# Mutations in a minibinder against a salmon alphavirus helicase domain

The target was the (+)RNA virus helicase C-terminal domain of polyprotein P1234 from Alphavirus salmon subtype 1.

Target sequence: NISRRCTHTLTAIVSNLNYEGRMKTTNPCKKPVLIDTTGSTKPDKEALVLTCFRGWVKDLKFLYPHNELMTAAASQGLTREKVYAVRCRVTTNPLYEPTSEHITVLLTRTNDELVWKTLPNDPLIPILSKPPKGDYSATMEDWEDEHNG

Starting binder: QKKTVVFNFDGKDYERPLSDEPAEVFARMMGQVLGKEAGERFLKLARDDASSEELTKYLIKAAKANGATEDEARANFFTYLSLRQEKADYNQ

The predicted pose of the binder on its target:
């Protein structure tokens, strides 16, 4: 399974959560996930703001009034250069389990920058800030072989 | 079951019992940064079930009147929403 868009960093994370290390990418970007637990960041106007909780979309629109904002589920199929993911609760929830489909969709929307705005004790922080080491690169030829036959 | 919430306010991390009321916790911290009157007014609005829109607008107004920025106010409102959600989960 080869992505043409997901960054190398996020591919390493996602590959090891749900793809047994087999997912690769042709995108060489190795930018780290930017973790914000203090409110020191704000989304650029072009950033797509994402959350896993539909009930939070209305409230988050008042926090980020100038941004496109939707759930991870609604963002499926989209790619953006900048994604600003917002987590407003750390209580255990199936939508924020590291292996959930919602998290996989959320982490694979950007081809460049992901900011993770969250609470200080979010259990995803160590996962997102310490991507697995290794080479998750693929060539465009590799991608064509997988998709063409 | 979780008994505390960990949050950031004005660049510092705090841990408070989930038995504390979110509006009271936030209003106290708001009072420390923006002044006692601002905290008391926010608390009254929250206790009167003001909407997220009304609370956000007041927080921005209070921030601007007291030397803080709109961006700082929005960051701190995220904390209030988080406190409320964690409390709601605790109470269920």
């Amino acid at each position: 399974n080869i992505s043409r868009r997901c960054t190398h960093t996020l591919t390493a994370i996602v590959s090891n959560l749900n793809y047994e290390g087999r997912m690769k990418t042709t995108n060489p970007c190795k930018k780290p996930v930017l973790i914000d637990t203090t409110g020191s960041t704000k989304p650029d106007k072009e950033a797509l703001v994402l959350t896993c909780f539909r009930g939070w979309v209305k409230d988050l629109k008042f926090l980020y009034p100038h941004n496109e904002l939707m759930t991870a589920a609604a963002s499926q199929g989209l790619t953006r250069e900048k994604v600003y993911a917002v987590r407003c609760r750390v209580t255990t929830n199936p939508l924020y389990e590291p292996t959930s489909e919602h998290i996989t969709v959320l982490l694979t929307r950007t081809n460049d920058e992901l900011v993770w705005k969250t609470l200080p004790n979010d259990p995803l922080i160590p996962i997102l800030s310490k991507p697995p080491k290794g080479d998750y690169s693929a060539t465009m030829e590799d991608w064509e072989d997988e998709h063409n036959g | 079951q979780k008994k505390t919430v960990v949050f950031n306010f004005d660049g510092k991390d705090y841990e408070r019992p989930l038995s504390d009321e979110p509006a009271e916790v936030f209003a106290r911290m708001m009072g420390q940064v923006l002044g006692k009157e601002a905290g008391e007014r926010f608390l009254k609005l929250a206790r009167d079930d003001a909407s997220s829109e009304e609370l956000t607008k007041y927080l921005i107004k209070a921030a601007k009147a007291n030397g803080a920025t709109e961006d700082e106010a929005r960051a701190n409102f995220f904390t209030y929403l988080s406190l409320r959600q964690e409390k709601a989960d605790y109470n269920q």

All structures and outcomes here were computed, and none was checked by experiment.

## V6K

Binder Val6, on strand 1, rested against target Pro120 and Asn121. With lysine there, predicted affinity fell below that of the starting design, which stayed the current lead. The variant could not be placed reliably on the target, so its contacts offered no explanation.

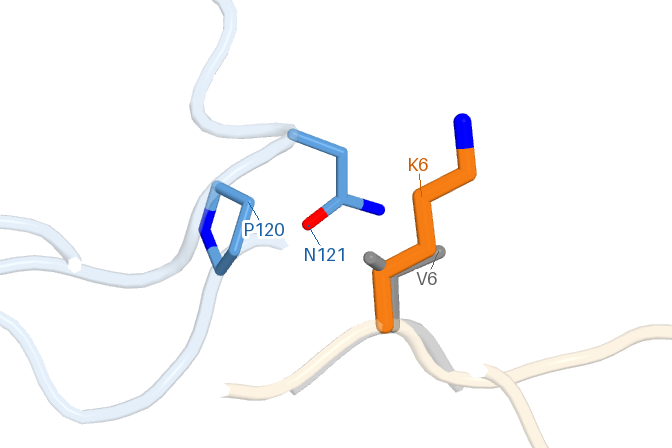
V6K beside target Pro120 and Asn121, with the old side chain gray, the new one orange and target residues blue. Only one of the repeated predictions is pictured each time, with dashes for its possible hydrogen bonds; the text counts only contacts that most of the models share.

## F7V, T56G and A68K

Binder Phe7 (strand 1) grazed target Pro120, Thr56 (helix 3) grazed target Phe62, and loop residue Ala68 had no steady partner. Together, the mutations made a far better predicted binder, which became the current lead.

The new residues hardly touched the target, but binder Ile60 and Phe77 now met target Phe62, and binder Leu81 met target Leu63. Smaller side chains may have let the helices settle closer, though no single mutation could be credited.

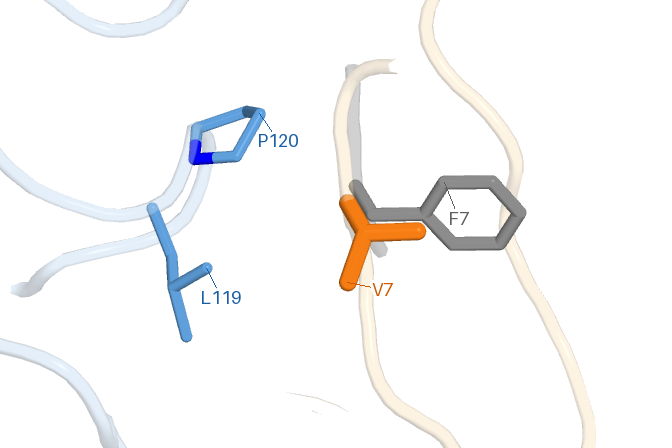
F7V near target Leu119 and Pro120.

## V6K on the updated binder

Binder Val6 still lay against target Pro120 and Asn121. Swapping in lysine gave a poorer predicted binder than the current lead. Lys6 kept both contacts, so the cost may have come from losing a compact, branched residue that suits a strand.

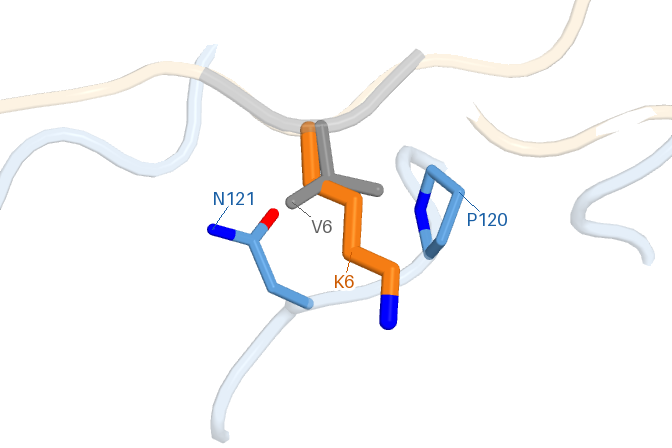
V6K against target Pro120 and Asn121.

## F78W

Binder Phe78, on helix 4, sat among target Leu63, Val86, Arg87, Cys88, Lys117, Thr118 and Leu119. Tryptophan lowered predicted affinity. The larger ring reached target Trp56 but left Cys88, and binder Ser82 lost its hydrogen bond to the Cys88 backbone. The extra bulk probably nudged the helix out of position.

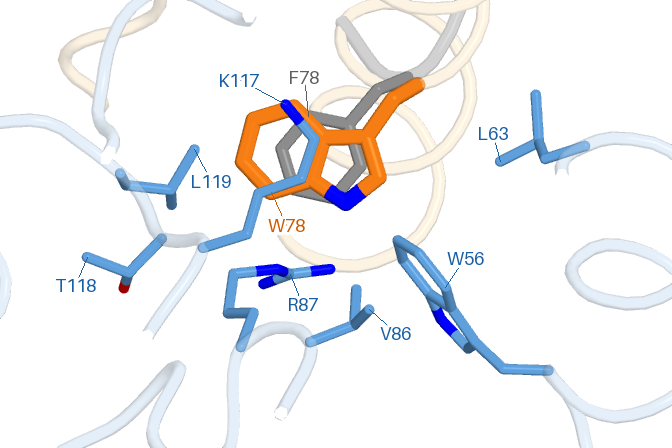
F78W among target Trp56, Leu63, Val86, Arg87 and Leu119.

## F78D

This variant put aspartate in place of the same enclosed binder phenylalanine. Predicted affinity fell sharply. No dependable model of the complex emerged, but a short, charged side chain would be expected to fill this largely nonpolar pocket badly and be costly to bury.

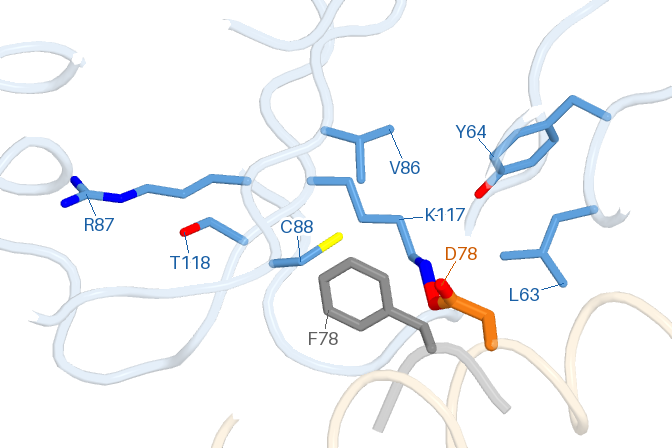
F78D with target Leu63, Tyr64, Val86, Cys88 and Lys117.

## V6K, G56T and Q85R

Binder Val6 touched target Pro120 and Asn121, and Gly56 brushed target Phe62. Binder Gln85, on helix 4, hydrogen-bonded to target Trp56 and leaned on it and Arg89. The combination was a poorer predicted binder.

Arg85 formed a salt bridge with target Asp59, but binder Ile60 and Phe77 came away from target Phe62. Restoring threonine may have undone that packing, although V6K had also been costly alone.

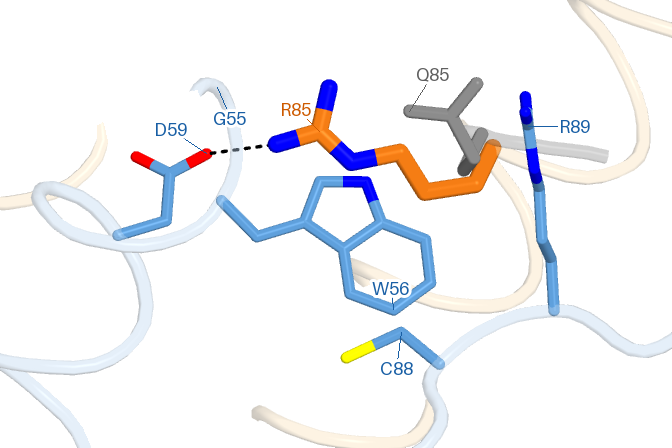
Q85R near target Trp56, Asp59 and Arg89.

## N8Y, S52R and R74M

Binder Asn8 (strand 1) touched target Thr38, and Ser52 (helix 3) skimmed target Asp59. Binder Arg74 (helix 4) hydrogen-bonded to the target's Phe62 backbone and lay along Leu63 and Pro65. Predicted affinity stayed about level, and the current lead was kept.

Tyr8 retained the Thr38 contact, Arg52 made a salt bridge with Asp59, and Met74 covered Phe62 and Leu63. Binder Phe77 and Phe78 both lost target Leu63, so gains and losses may have cancelled.

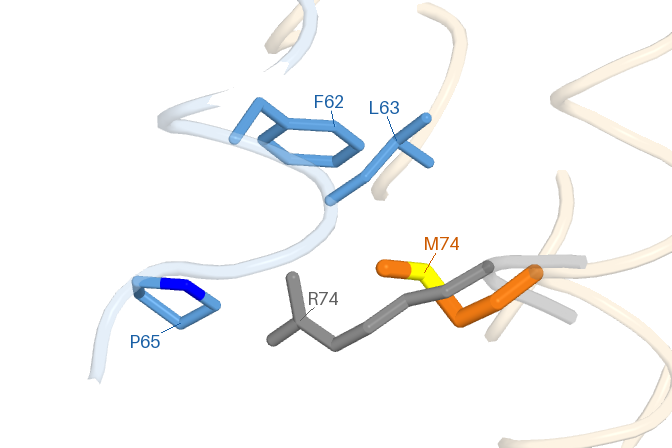
R74M beside target Phe62, Leu63 and Pro65.

## N8L

Binder Asn8, next to target Thr38, became leucine. The result was a far poorer predicted binder. Leu8 reached target Thr37, Thr38 and Pro120, yet binder Val6, Asp13 and Phe78 lost target Asn121, Pro120 and Thr118, respectively. Leucine seemingly made its own contacts at its neighbors' expense.

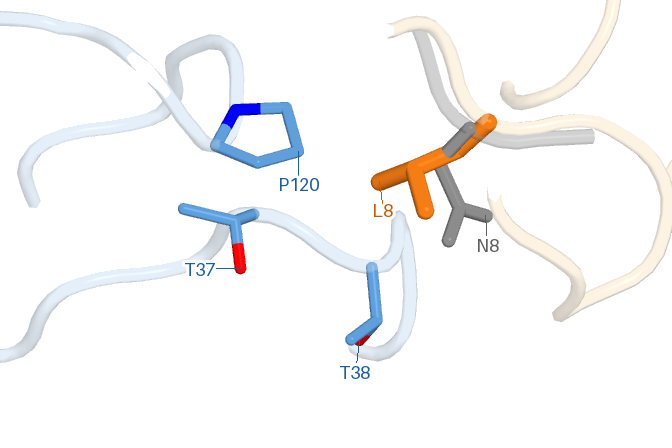
N8L with target Thr37, Thr38 and Pro120.

## K57F, A75S and F77W

Binder Lys57 (helix 3) lay on target Phe62. On helix 4, Ala75 met target Gly39, and Phe77 met target Phe62 and Leu63. Predicted affinity dropped steeply with these mutations.

Both new rings kept the old partners, while Ser75 only brushed the target. Binder Glu53, Phe78 and Leu81 lost target Phe62, Leu63 and Trp56, respectively. Crowding was a plausible cause, but the mutations were not tested separately.

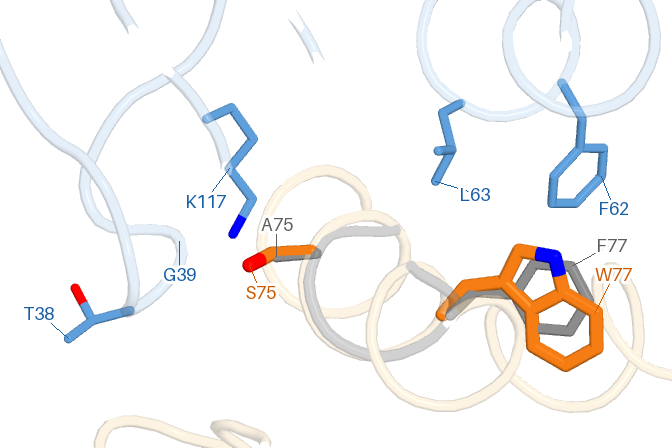
F77W and A75S with target Thr38, Gly39, Phe62, Leu63 and Lys117.

## N8H, R74N and F77M

Binder Asn8 adjoined target Thr38, while binder Arg74 and Phe77 both engaged target Phe62 and Leu63. Replacing all three left predicted affinity essentially unchanged, and the variant was set aside.

His8 kept Thr38, Asn74 kept only Leu63, and Met77 had no stable contact. Binder Lys3 picked up target Thr92, and binder Val5 and Leu18 picked up target Thr91, perhaps making up the difference.

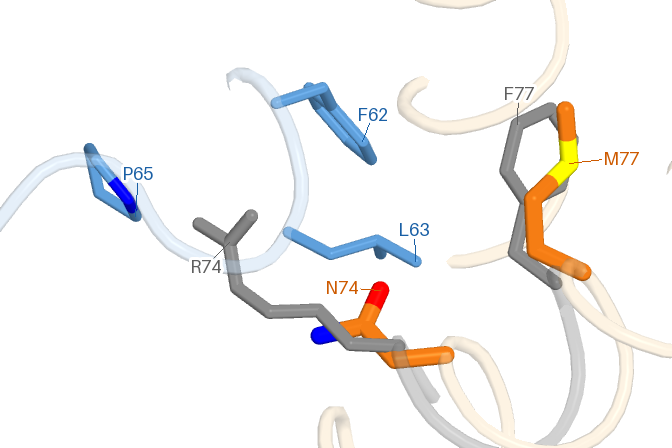
R74N and F77M near target Phe62, Leu63 and Pro65.

## E72K

Binder Glu72, on helix 4, had no consistent contact with the target. Predicted affinity rose with lysine, making this variant the current lead.

Lys72 had no steady partner either. Elsewhere, binder Phe78 gained target Trp56, Gln85 shifted its packing from target Trp56 to Phe53, and binder Ser82 lost its hydrogen bond. The charge reversal may have acted indirectly, but the contacts did not show how.

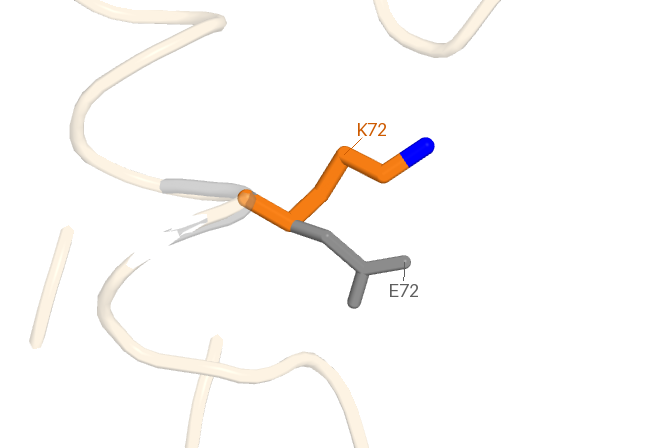
E72K, with no target residue near enough to draw.

## G56L, F78Y and E86Q

Binder Gly56 grazed target Phe62, and binder Phe78 filled its pocket. Binder Glu86 (helix 4) rested on target Arg89 and Leu119, hydrogen-bonding to the target's Val90 and Thr91 backbone and Thr91 side chain. This variant was about as good a predicted binder as the current lead and did not replace it.

Leu56 settled on target Phe62. Tyr78 left target Trp56 and Leu63 but hydrogen-bonded to the target backbone at Arg87 and Leu119. Gln86 traded the glutamate's hydrogen bonds for bonding to the target's Cys88 backbone. These exchanges may have balanced out.

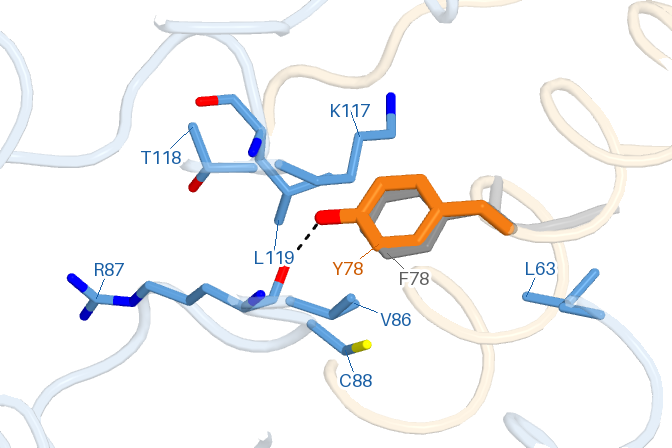
F78Y among target Leu63, Val86, Arg87, Cys88 and Leu119.

## V6K, Q85R and D89N

Binder Val6 touched target Pro120 and Asn121, and Gln85 engaged target Phe53, Trp56 and Arg89. Binder Asp89 (helix 4) made a salt bridge with target Arg89 and touched target Thr91. The three mutations gave a better predicted binder and were carried forward as the current lead.

Lys6 kept valine's partners, Arg85 paired with target Asp59, and Asn89 lay against target Arg89. Binder Ser82 regained its hydrogen bond to target Cys88. The new salt bridge may have helped, but it had also formed in the poorer variant containing G56T, so any benefit apparently depended on the accompanying residues.

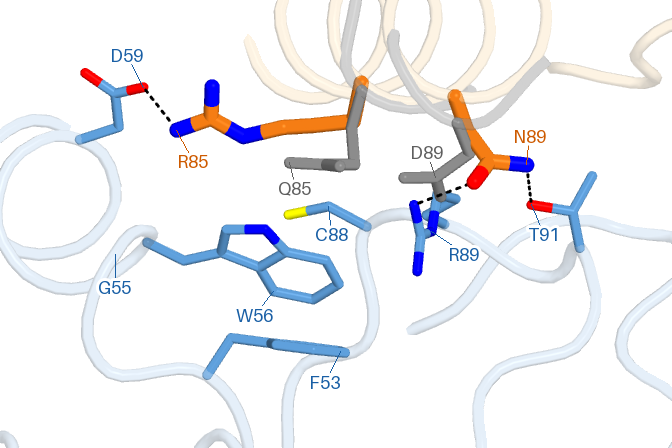
Q85R and D89N with target Trp56, Asp59, Arg89 and Thr91.

## E86A

Alanine replaced binder Glu86, the hydrogen-bonding partner of target Val90 and Thr91. A large fall in predicted affinity followed. Ala86 scarcely reached target Arg89, and binder Arg85 lost that residue. The carboxylate had probably pinned this end of helix 4 to the target loop, which a methyl group could not do.

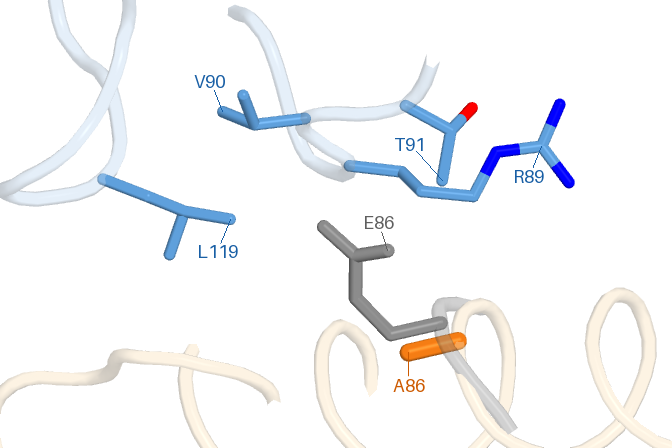
E86A near target Arg89, Val90, Thr91 and Leu119.

## N8T, A75N and N89Q

Binder Asn8, Ala75 and Asn89 touched target Thr38, Gly39 and Arg89, respectively. Mutating them produced a much poorer predicted binder.

Each new residue added hydrogen bonding: Thr8 to the target's Thr37 backbone, Asn75 to its Gly39 and Thr41 backbone, and Gln89 to its Arg89. The contacts therefore did not explain the fall, though stripping water from polar groups can cost more than their new bonds repay.

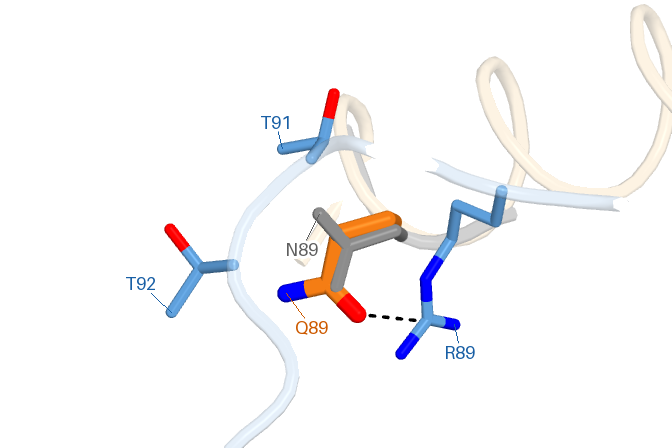
N89Q beside target Arg89, Thr91 and Thr92.

## The final design

The best design carried V6K, F7V, T56G, A68K, E72K, Q85R and D89N. It was a far better predicted binder than the start, with a confidently modelled interface.

Final sequence: QKKTVKVNFDGKDYERPLSDEPAEVFARMMGQVLGKEAGERFLKLARDDASSEELGKYLIKAAKANGKTEDKARANFFTYLSLRREKANYNQ

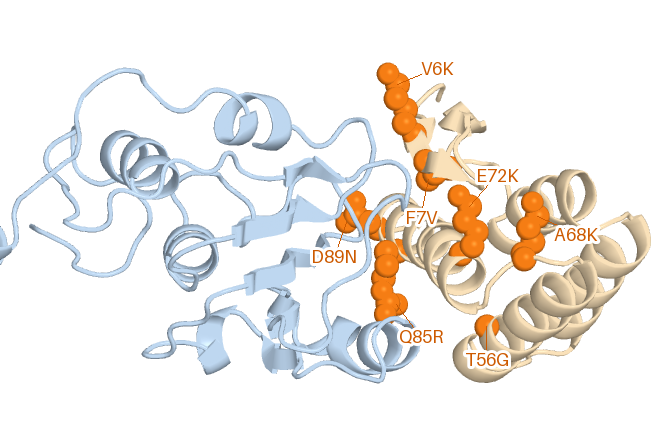
The final complex, with the target pale blue, the binder pale orange and side chains that differ from the start as orange spheres.

## What the predictions favored

Binder helix 4 carried most of the interface. The predictions favored phenylalanine at 78, in the pocket around target Leu63, Val86 and Leu119, and glutamate at 86, bonded to target Val90 and Thr91. Tyrosine and glutamine, respectively, were tolerated there alongside G56L. Binder Ile60, Phe77 and Leu81 supplied nonpolar cover for target Phe62 and Leu63, although positions 74 and 77 accepted some substitutions in combination.

Lysine was favored at binder position 72. Val7, Gly56 and Lys68 were supported only as a group, as were Lys6, Arg85 and Asn89.

The predictions argued against aspartate or tryptophan at binder position 78, alanine at 86, leucine at 8, and lysine at 6 by itself. Both variants with a polar replacement for Ala75 also fared badly, though neither isolated it, leaving alanine the safer choice against target Gly39.